# Tuning a helical minibinder against a DUF1877 family protein

The surface covered by this binder centred on the N-terminus of its target, a DUF1877 family protein from Actinomycetes. It stretched between two tryptophans, one in a strand and one in a loop, with acidic and basic side chains around the margins. The binder was a 63-residue miniprotein that laid two helices across this patch.

Target sequence: MSLIVQAFVVEEDGTERDLDPPKPGGDLAGFEEWRKTVWGSAAVQALGAYWFPLLASGNPLTVPPHAVPELLEECALLRTHLDAIAPQADQWHTREWYVDALSKRLSNIKAVAEQALHAGGGVYFW

Starting binder sequence: PDREAVLRELEKFAEDFQRHRDRFVERHGRLGTSPREFAREYRRLLRAQEADFAEFFAGRRAA

Co-folded model of the target and the binder:
Amino acid sequence: MSLIVQAFVVEEDGTERDLDPPKPGGDLAGFEEWRKTVWGSAAVQALGAYWFPLLASGNPLTVPPHAVPELLEECALLRTHLDAIAPQADQWHTREWYVDALSKRLSNIKAVAEQALHAGGGVYFW
Amino acid sequence: PDREAVLRELEKFAEDFQRHRDRFVERHGRLGTSPREFAREYRRLLRAQEADFAEFFAGRRAA
Repeated sequence: MSLIVQAFVVEEDGTERDLDPPKPGGDLAGFEEWRKTVWGSAAVQALGAYWFPLLASGNPLTVPPHAVPELLEECALLRTHLDAIAPQADQWHTREWYVDALSKRLSNIKAVAEQALHAGGGVYFW
Repeated sequence: PDREAVLRELEKFAEDFQRHRDRFVERHGRLGTSPREFAREYRRLLRAQEADFAEFFAGRRAA
């Protein structure tokens, strides 16, 4: 199963509203196991990411509107290190498959974060 | 992978789906989502998770 990432906006009355994903499947943010093995890995933490490692707790994560630029910076940072952070080959898939799968989910997260930025909203992982 | 490995992975996907469903219900309860919008968003969740399942098992068949 995948984590789900969505942009949300805060309405004038303080309530939140989730935005539709930028494209079909654009809300897929990585397999659930990746909370600990990718996003919360030692490699990601060593790169200095703050937001992504918080997913390792298994709890929903809210990135408030003012922090969305920080999340986008982390997306750019992780993009340049895909080979270092991708899962190893296993009985299911090659490392290349995992690098490609990771690239797709990171692009989804980036697109949702851009959607949030343009709407003045935040990002929610669950 | 053998049949037992496939079964274990399918069970992990089922457990993960149940957690996501519970979080979906909690989120939309907090949002006050209308019944019509709830059904639409739940269908989108099911499609997203089905796509994830299909991608992981693409080219894999039970032994």

All structures and binding outcomes described here were computed predictions, and none was measured in an experiment. Each variant carried two mutations and was compared with its parent, the best design up to that point.

## 1. D16R and E55K

Binder D16, in helix 1, lay against target M1 and E32, while E55, in helix 2, formed salt bridges with target K104 and R105. With D16R and E55K, predicted binding came out far weaker than for the parent.

No reliable bound structure emerged. A lysine facing two basic residues was probably repelled, although the arginine may also have contributed.

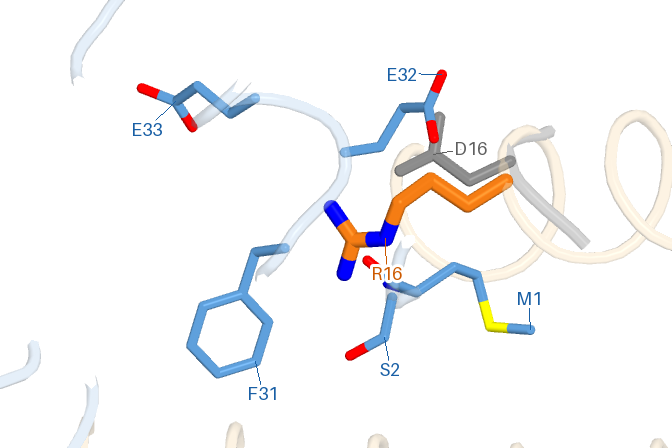
D16R near target M1, E32 and E33, with the variant laid onto the parent's pose (old side chain gray, new one orange, target residues blue). Throughout, dashed lines are the polar contacts of just the one model drawn; only those that persist from model to model count as bonds in the text.

## 2. F24I and A48M

Binder F24, in helix 1, rested on target W126, and A48, in helix 2, only grazed target D27 and L28. After F24I and A48M, the binder was predicted to bind more loosely.

I24 still met the tryptophan, and M48 reached target I4, D27 and L28. However, binder R27 and L31 lost hold of target E16, and binder A5 left target W92. Losing the flat ring or adding the long methionine may have shifted the helices.

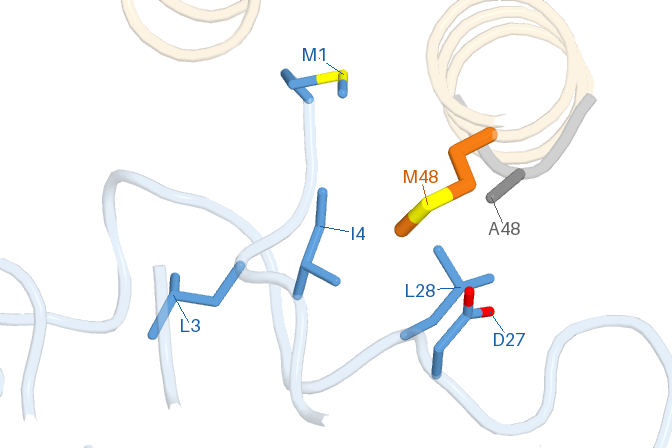
A48M beside target I4, D27 and L28.

## 3. P1R and R40N

P1, at the binder's N-terminus, sat against target Q91 and W92, whereas R40, in helix 2, had no stable partner. For P1R with R40N, modelled binding deteriorated relative to the parent.

Neither new residue held on to the target, though binder R23 gained a salt bridge with target E32. Proline rings stack well on tryptophan, so losing that contact was a plausible cost.

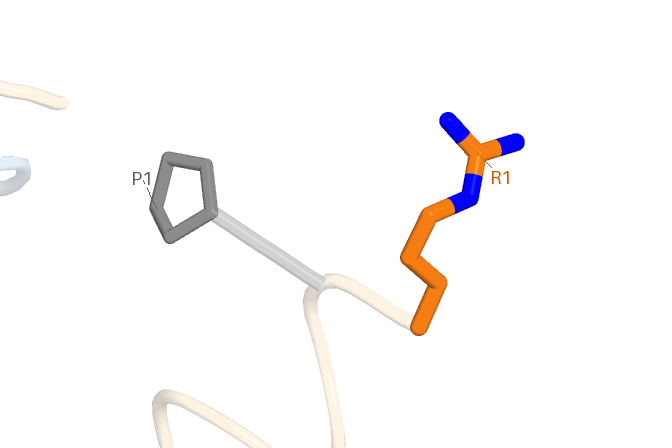
P1R, with the old binder laid onto the new pose and no target residue near enough to draw.

## 4. R23E and F56L

Binder R23, in helix 1, lay on target P60 and W126 and hydrogen-bonded to the backbone of G58, close to the target's positive R35. Binder F56, in helix 2, nestled among target F31, W92 and H93. In the prediction, R23E and F56L seemed highly unfavorable to binding.

The variant could not be placed with confidence. Glutamate cannot donate arginine's hydrogen bond, and leucine offers aromatic neighbours less surface, so either mutation could have been responsible.

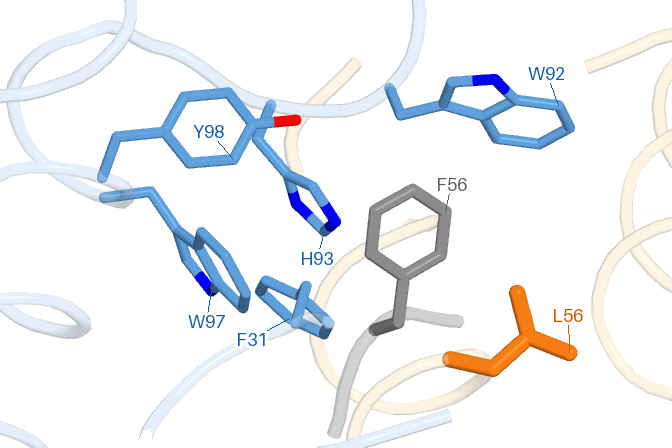
F56L among target F31, W92, H93, W97 and Y98.

## 5. R23V and D52K

Binder D52, in helix 2, hydrogen-bonded to target S2, touched L28 and formed a salt bridge with R105. Binder R23 engaged target G58, P60 and W126. Once R23V and D52K were made, the computed interaction was severely undermined.

No dependable pose was found. Lysine probably turned attraction to target R105 into repulsion, and valine could not replace the arginine's reach.

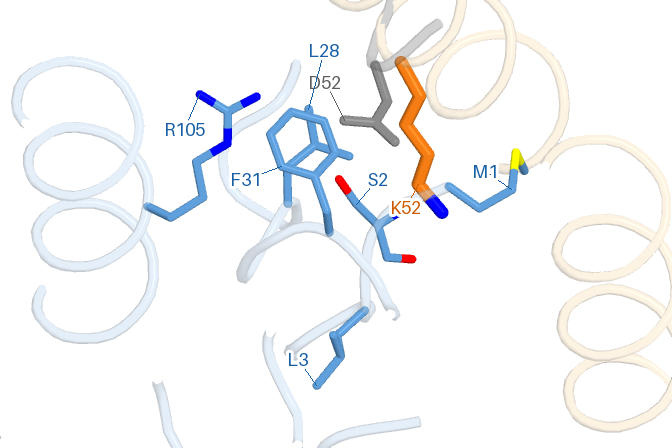
D52K near target S2, L28 and R105, with the variant laid onto the parent's pose.

## 6. R23M and R27N

One turn beyond R23 and its contacts around target W126, binder R27 formed salt bridges with target E16 and D18 and leaned on Y124. With R23M and R27N, predicted binding came out weaker than for the parent.

M23 still covered target P60 and W126 but lacked the bond to G58, and N27 merely brushed target Y124. A short, neutral side chain seemed poorly suited to this acidic strand.

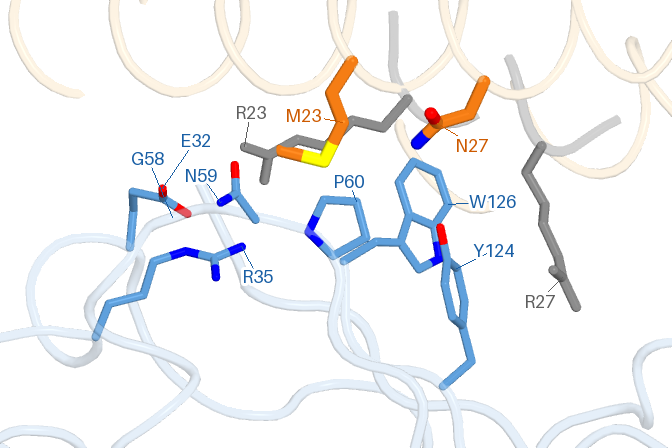
R23M and R27N with target G58, P60, Y124 and W126.

## 7. D16F and R23F

Binder D16 touched target M1 and E32, and binder R23 combined packing with its hydrogen bond to target G58. After D16F and R23F, the binder was expected to bind about as before, and the parent was kept.

F16 contacted target M1, S2 and E32, while F23 lay on target P60 and W126. Added nonpolar surface, or relief of repulsion from target R35, may have offset the missing hydrogen bond.

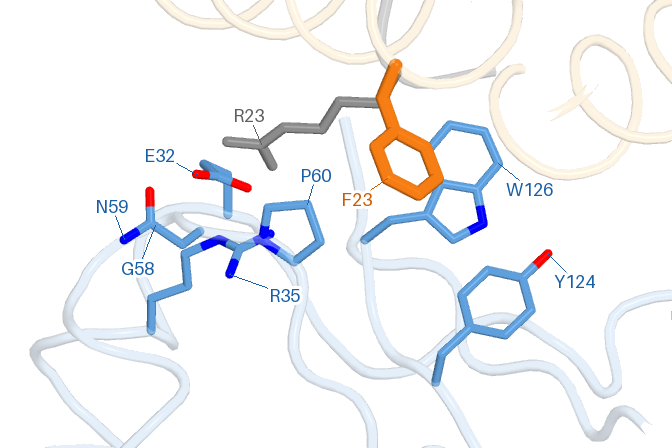
R23F near target R35, G58, P60 and W126.

## 8. A5M and L45F

Binder A5, in helix 1, touched target W92, and L45, in helix 2, sat against target I4 and W126. For A5M with L45F, modelled binding persisted essentially unchanged, so the parent stayed.

M5 additionally reached target Q91, and F45 reached target M1. Meanwhile binder P1 lost target Q91, and binder R44 switched its salt bridge from target D27 to D20. The gains and losses apparently cancelled.

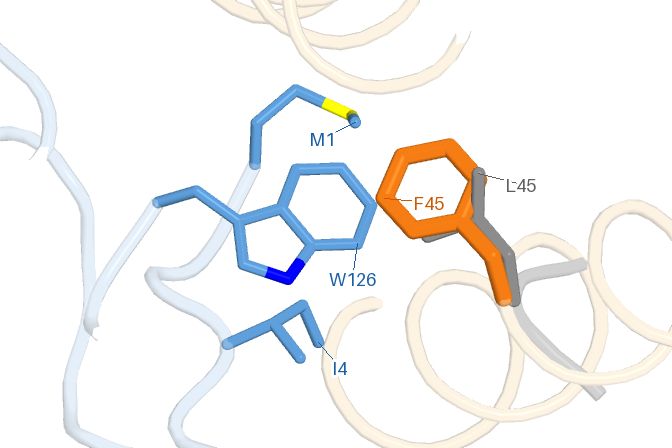
L45F with target M1, I4 and W126.

## 9. D16E and A48L

Binder D16 rested against target M1 and E32, while binder A48 scarcely reached target D27 and L28. Placed in the parent, D16E and A48L seemed favorable to predicted binding, and this variant became the new parent.

Binder E16 kept the old contacts and added a hydrogen bond to the backbone of target M1. L48 settled onto target L28, and binder R23 gained a salt bridge with target E32. Both mutations lengthened a side chain while keeping its character, probably closing small gaps, but neither was tested alone.

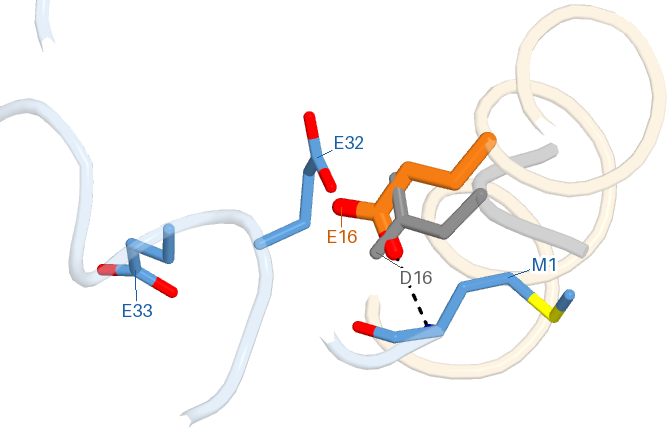
D16E beside target M1, E32 and E33.

## 10. D2S and F24Y

D2, in the binder's opening loop, skimmed target Q91, and binder F24 lay on target W126. Once D2S and F24Y were made, the computed interaction was greatly undermined.

S2 of the binder still skimmed the glutamine, and Y24 still lay on the tryptophan. The contacts did not explain so large a loss.

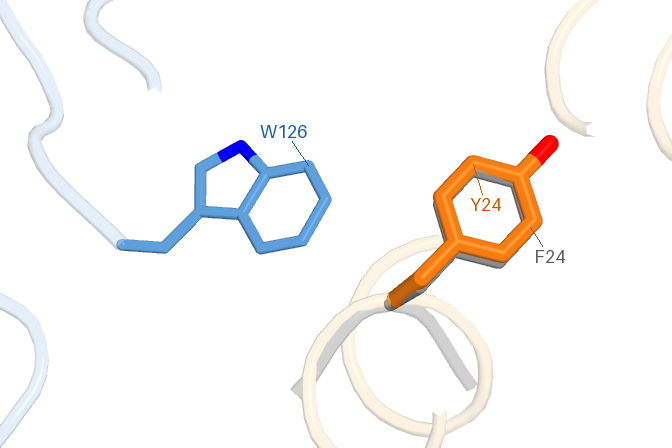
F24Y next to target W126.

## 11. F17L and R27H

Binder F17, in helix 1, touched target M1, and binder R27 bridged target E16 and D18 alongside Y124. With F17L and R27H, predicted binding came out weaker than for the parent.

L17 retained the methionine contact. H27 stayed on target Y124 and hydrogen-bonded to D18, while binder R30 took over the salt bridge to target E16 and binder R23 left target P60. A mostly neutral histidine may have been an incomplete substitute for arginine, though the smaller leucine could share the blame.

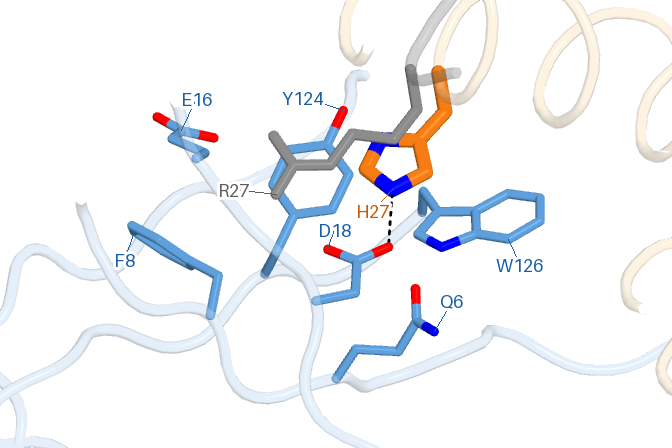
R27H with target E16, D18, Y124 and W126.

## 12. R27G and F57Y

Binder R27 paired with the target's acidic strand, and F57, late in helix 2, rested on target W92. After R27G and F57Y, the binder was predicted to bind far more loosely.

The complex had no trustworthy pose. Glycine removed the charged side chain and may have destabilized helix 1, but an effect of the tyrosine could not be excluded.

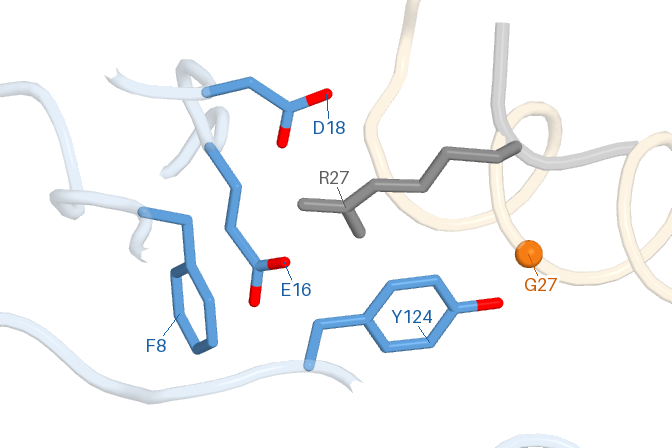
R27G near target F8, E16, D18 and Y124.

## 13. V6F and L45S

Binder V6, in helix 1, touched target W92, and binder L45 covered target I4 and W126. For V6F with L45S, modelled binding deteriorated sharply relative to the parent.

F6 remained on its tryptophan, but S45 lost target I4 and hardly reached W126. A small polar residue probably left this hydrophobic patch poorly covered, although the extra bulk at position 6 may also have mattered.

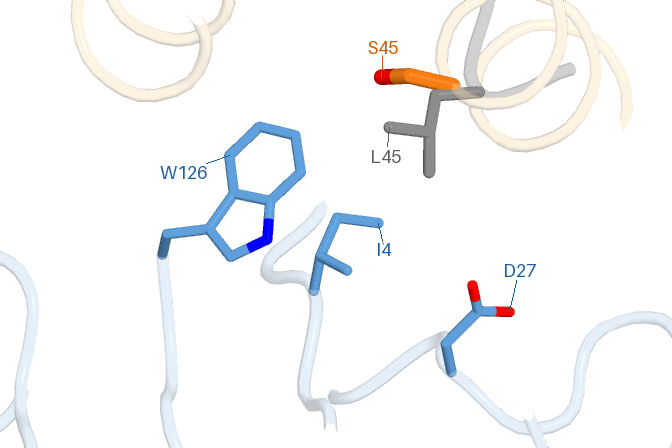
L45S with target I4, D27 and W126.

## 14. F53V and R60A

In the parent, neither F53, in helix 2, nor R60, in the binder's closing loop, contacted the target consistently. F53V and R60A seemed favorable to predicted binding, and both were carried forward in a new parent.

V53 stayed off the target, and A60 only brushed target W92 and H93. Elsewhere, binder F13 moved from target M1 to F31, and binder H20 gained a hydrogen bond to the backbone of target W126, while some packing on target P60 and I4 disappeared. Direct contacts of the new residues did not explain the gain, which may have come from a subtle reseating of the helices.

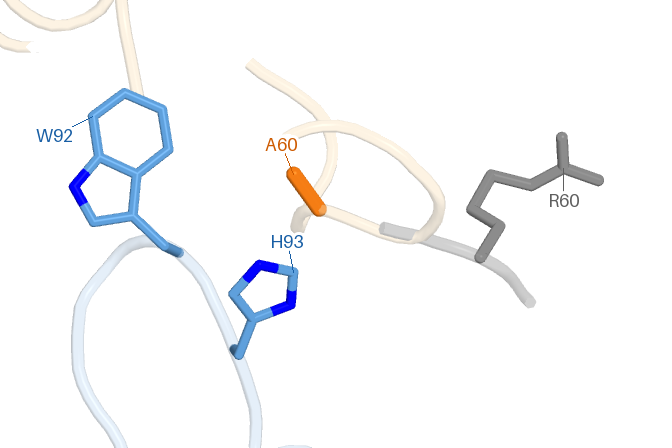
R60A near target W92 and H93, with the old binder laid onto the new pose.

## 15. A5F and F17N

Binder A5 lay against target W92, and binder F17 against target M1. Once A5F and F17N were made, the computed interaction was undermined.

Both replacements kept those partners, but packing was lost between binder F13 and target F31, binder E16 and target M1, and binder L48 and target D27. Polar asparagine may have been a poor neighbour for methionine, or the added ring may have displaced helix 1.

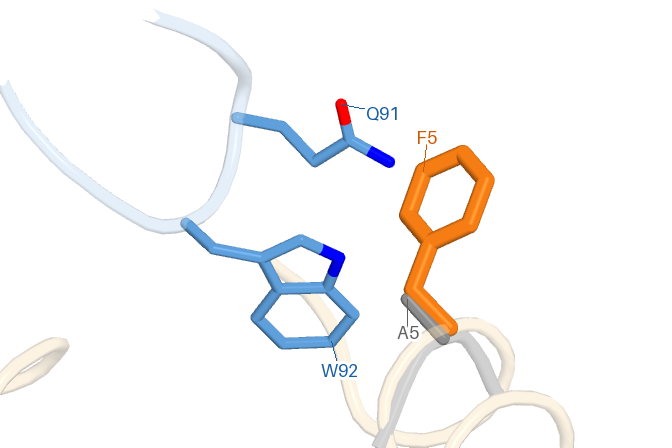
A5F beside target Q91 and W92.

## 16. F13M and H28Q

In helix 1, binder F13 touched target F31, while binder H28 had no lasting contact. With F13M and H28Q, predicted binding came out about equal to that of the parent, which was retained.

M13 lay on target M1 instead, and Q28 remained unengaged. Binder R23 and L45 regained target P60 and I4, while binder D52 lost a hydrogen bond to the backbone of target S2. Position 13 appeared to tolerate another large hydrophobic residue.

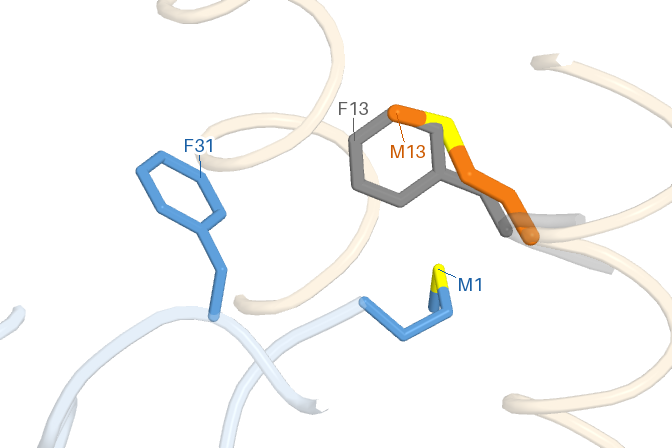
F13M with target M1 and F31.

## 17. P1R and R19K

Binder P1 rested on target Q91 and W92, and R19, in helix 1, just reached target E32. After P1R and R19K, the binder was expected to bind more loosely.

Neither replacement made a stable contact. P1R had now accompanied a predicted loss with two different partner mutations, which suggested that the proline's packing mattered.

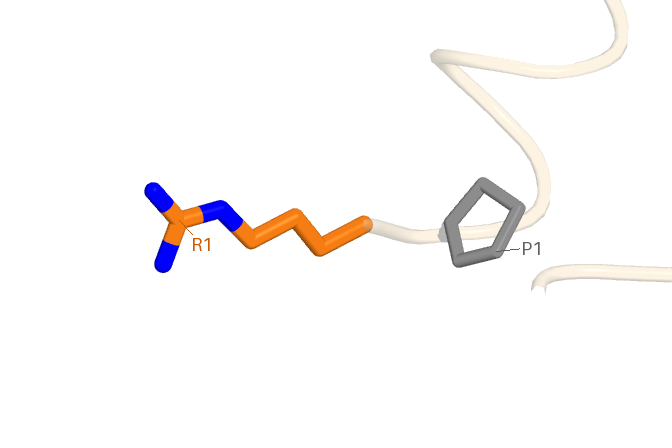
P1R, shown with the old binder laid onto the new pose and no target residue within drawing range.

## The final design and what the predictions favored

The best design was variant 14, carrying D16E, A48L, F53V and R60A. Its interface was modelled with confidence, and its predicted binding was far better than that of the starting design.

Final binder sequence: PDREAVLRELEKFAEEFQRHRDRFVERHGRLGTSPREFAREYRRLLRLQEADVAEFFAGARAA

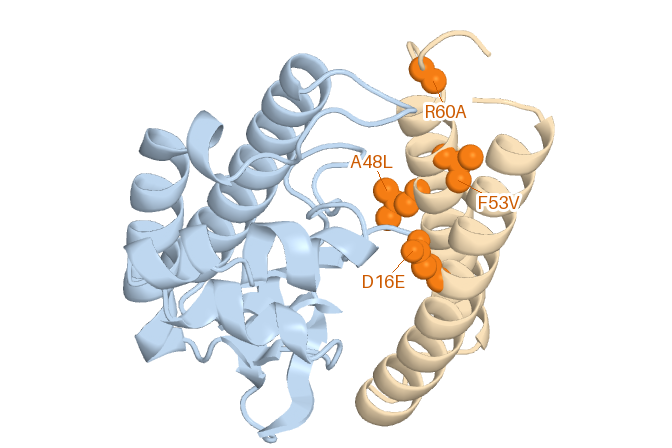
The final complex, with the target pale blue, the binder pale orange and side chains that differ from the start as orange spheres.

Because mutations came in pairs, the preferences of single positions remained inferences. The predictions favored nonpolar cover for both target tryptophans: binder P1, A5, V6, F56 and F57 around W92, and binder F24 and a large hydrophobic residue at 45 on W126. Arginine or phenylalanine served at nearby position 23. In the centre, they favored phenylalanine at binder position 17, phenylalanine or methionine at 13 and leucine at 48, with binder E16 and H20 hydrogen-bonding to the target's N-terminal backbone.

They also favored complementary charges, with binder R27 facing target E16 and D18, and binder D52 and E55 facing target R105. The changes to avoid, by these predictions, were reversing those acidic charges, shortening binder R27, replacing binder P1 or F24, and putting small polar residues at 17 or 45. The binder's R23E and F56L pair was also strongly disfavored, and extra bulk did not reliably improve modelled binding.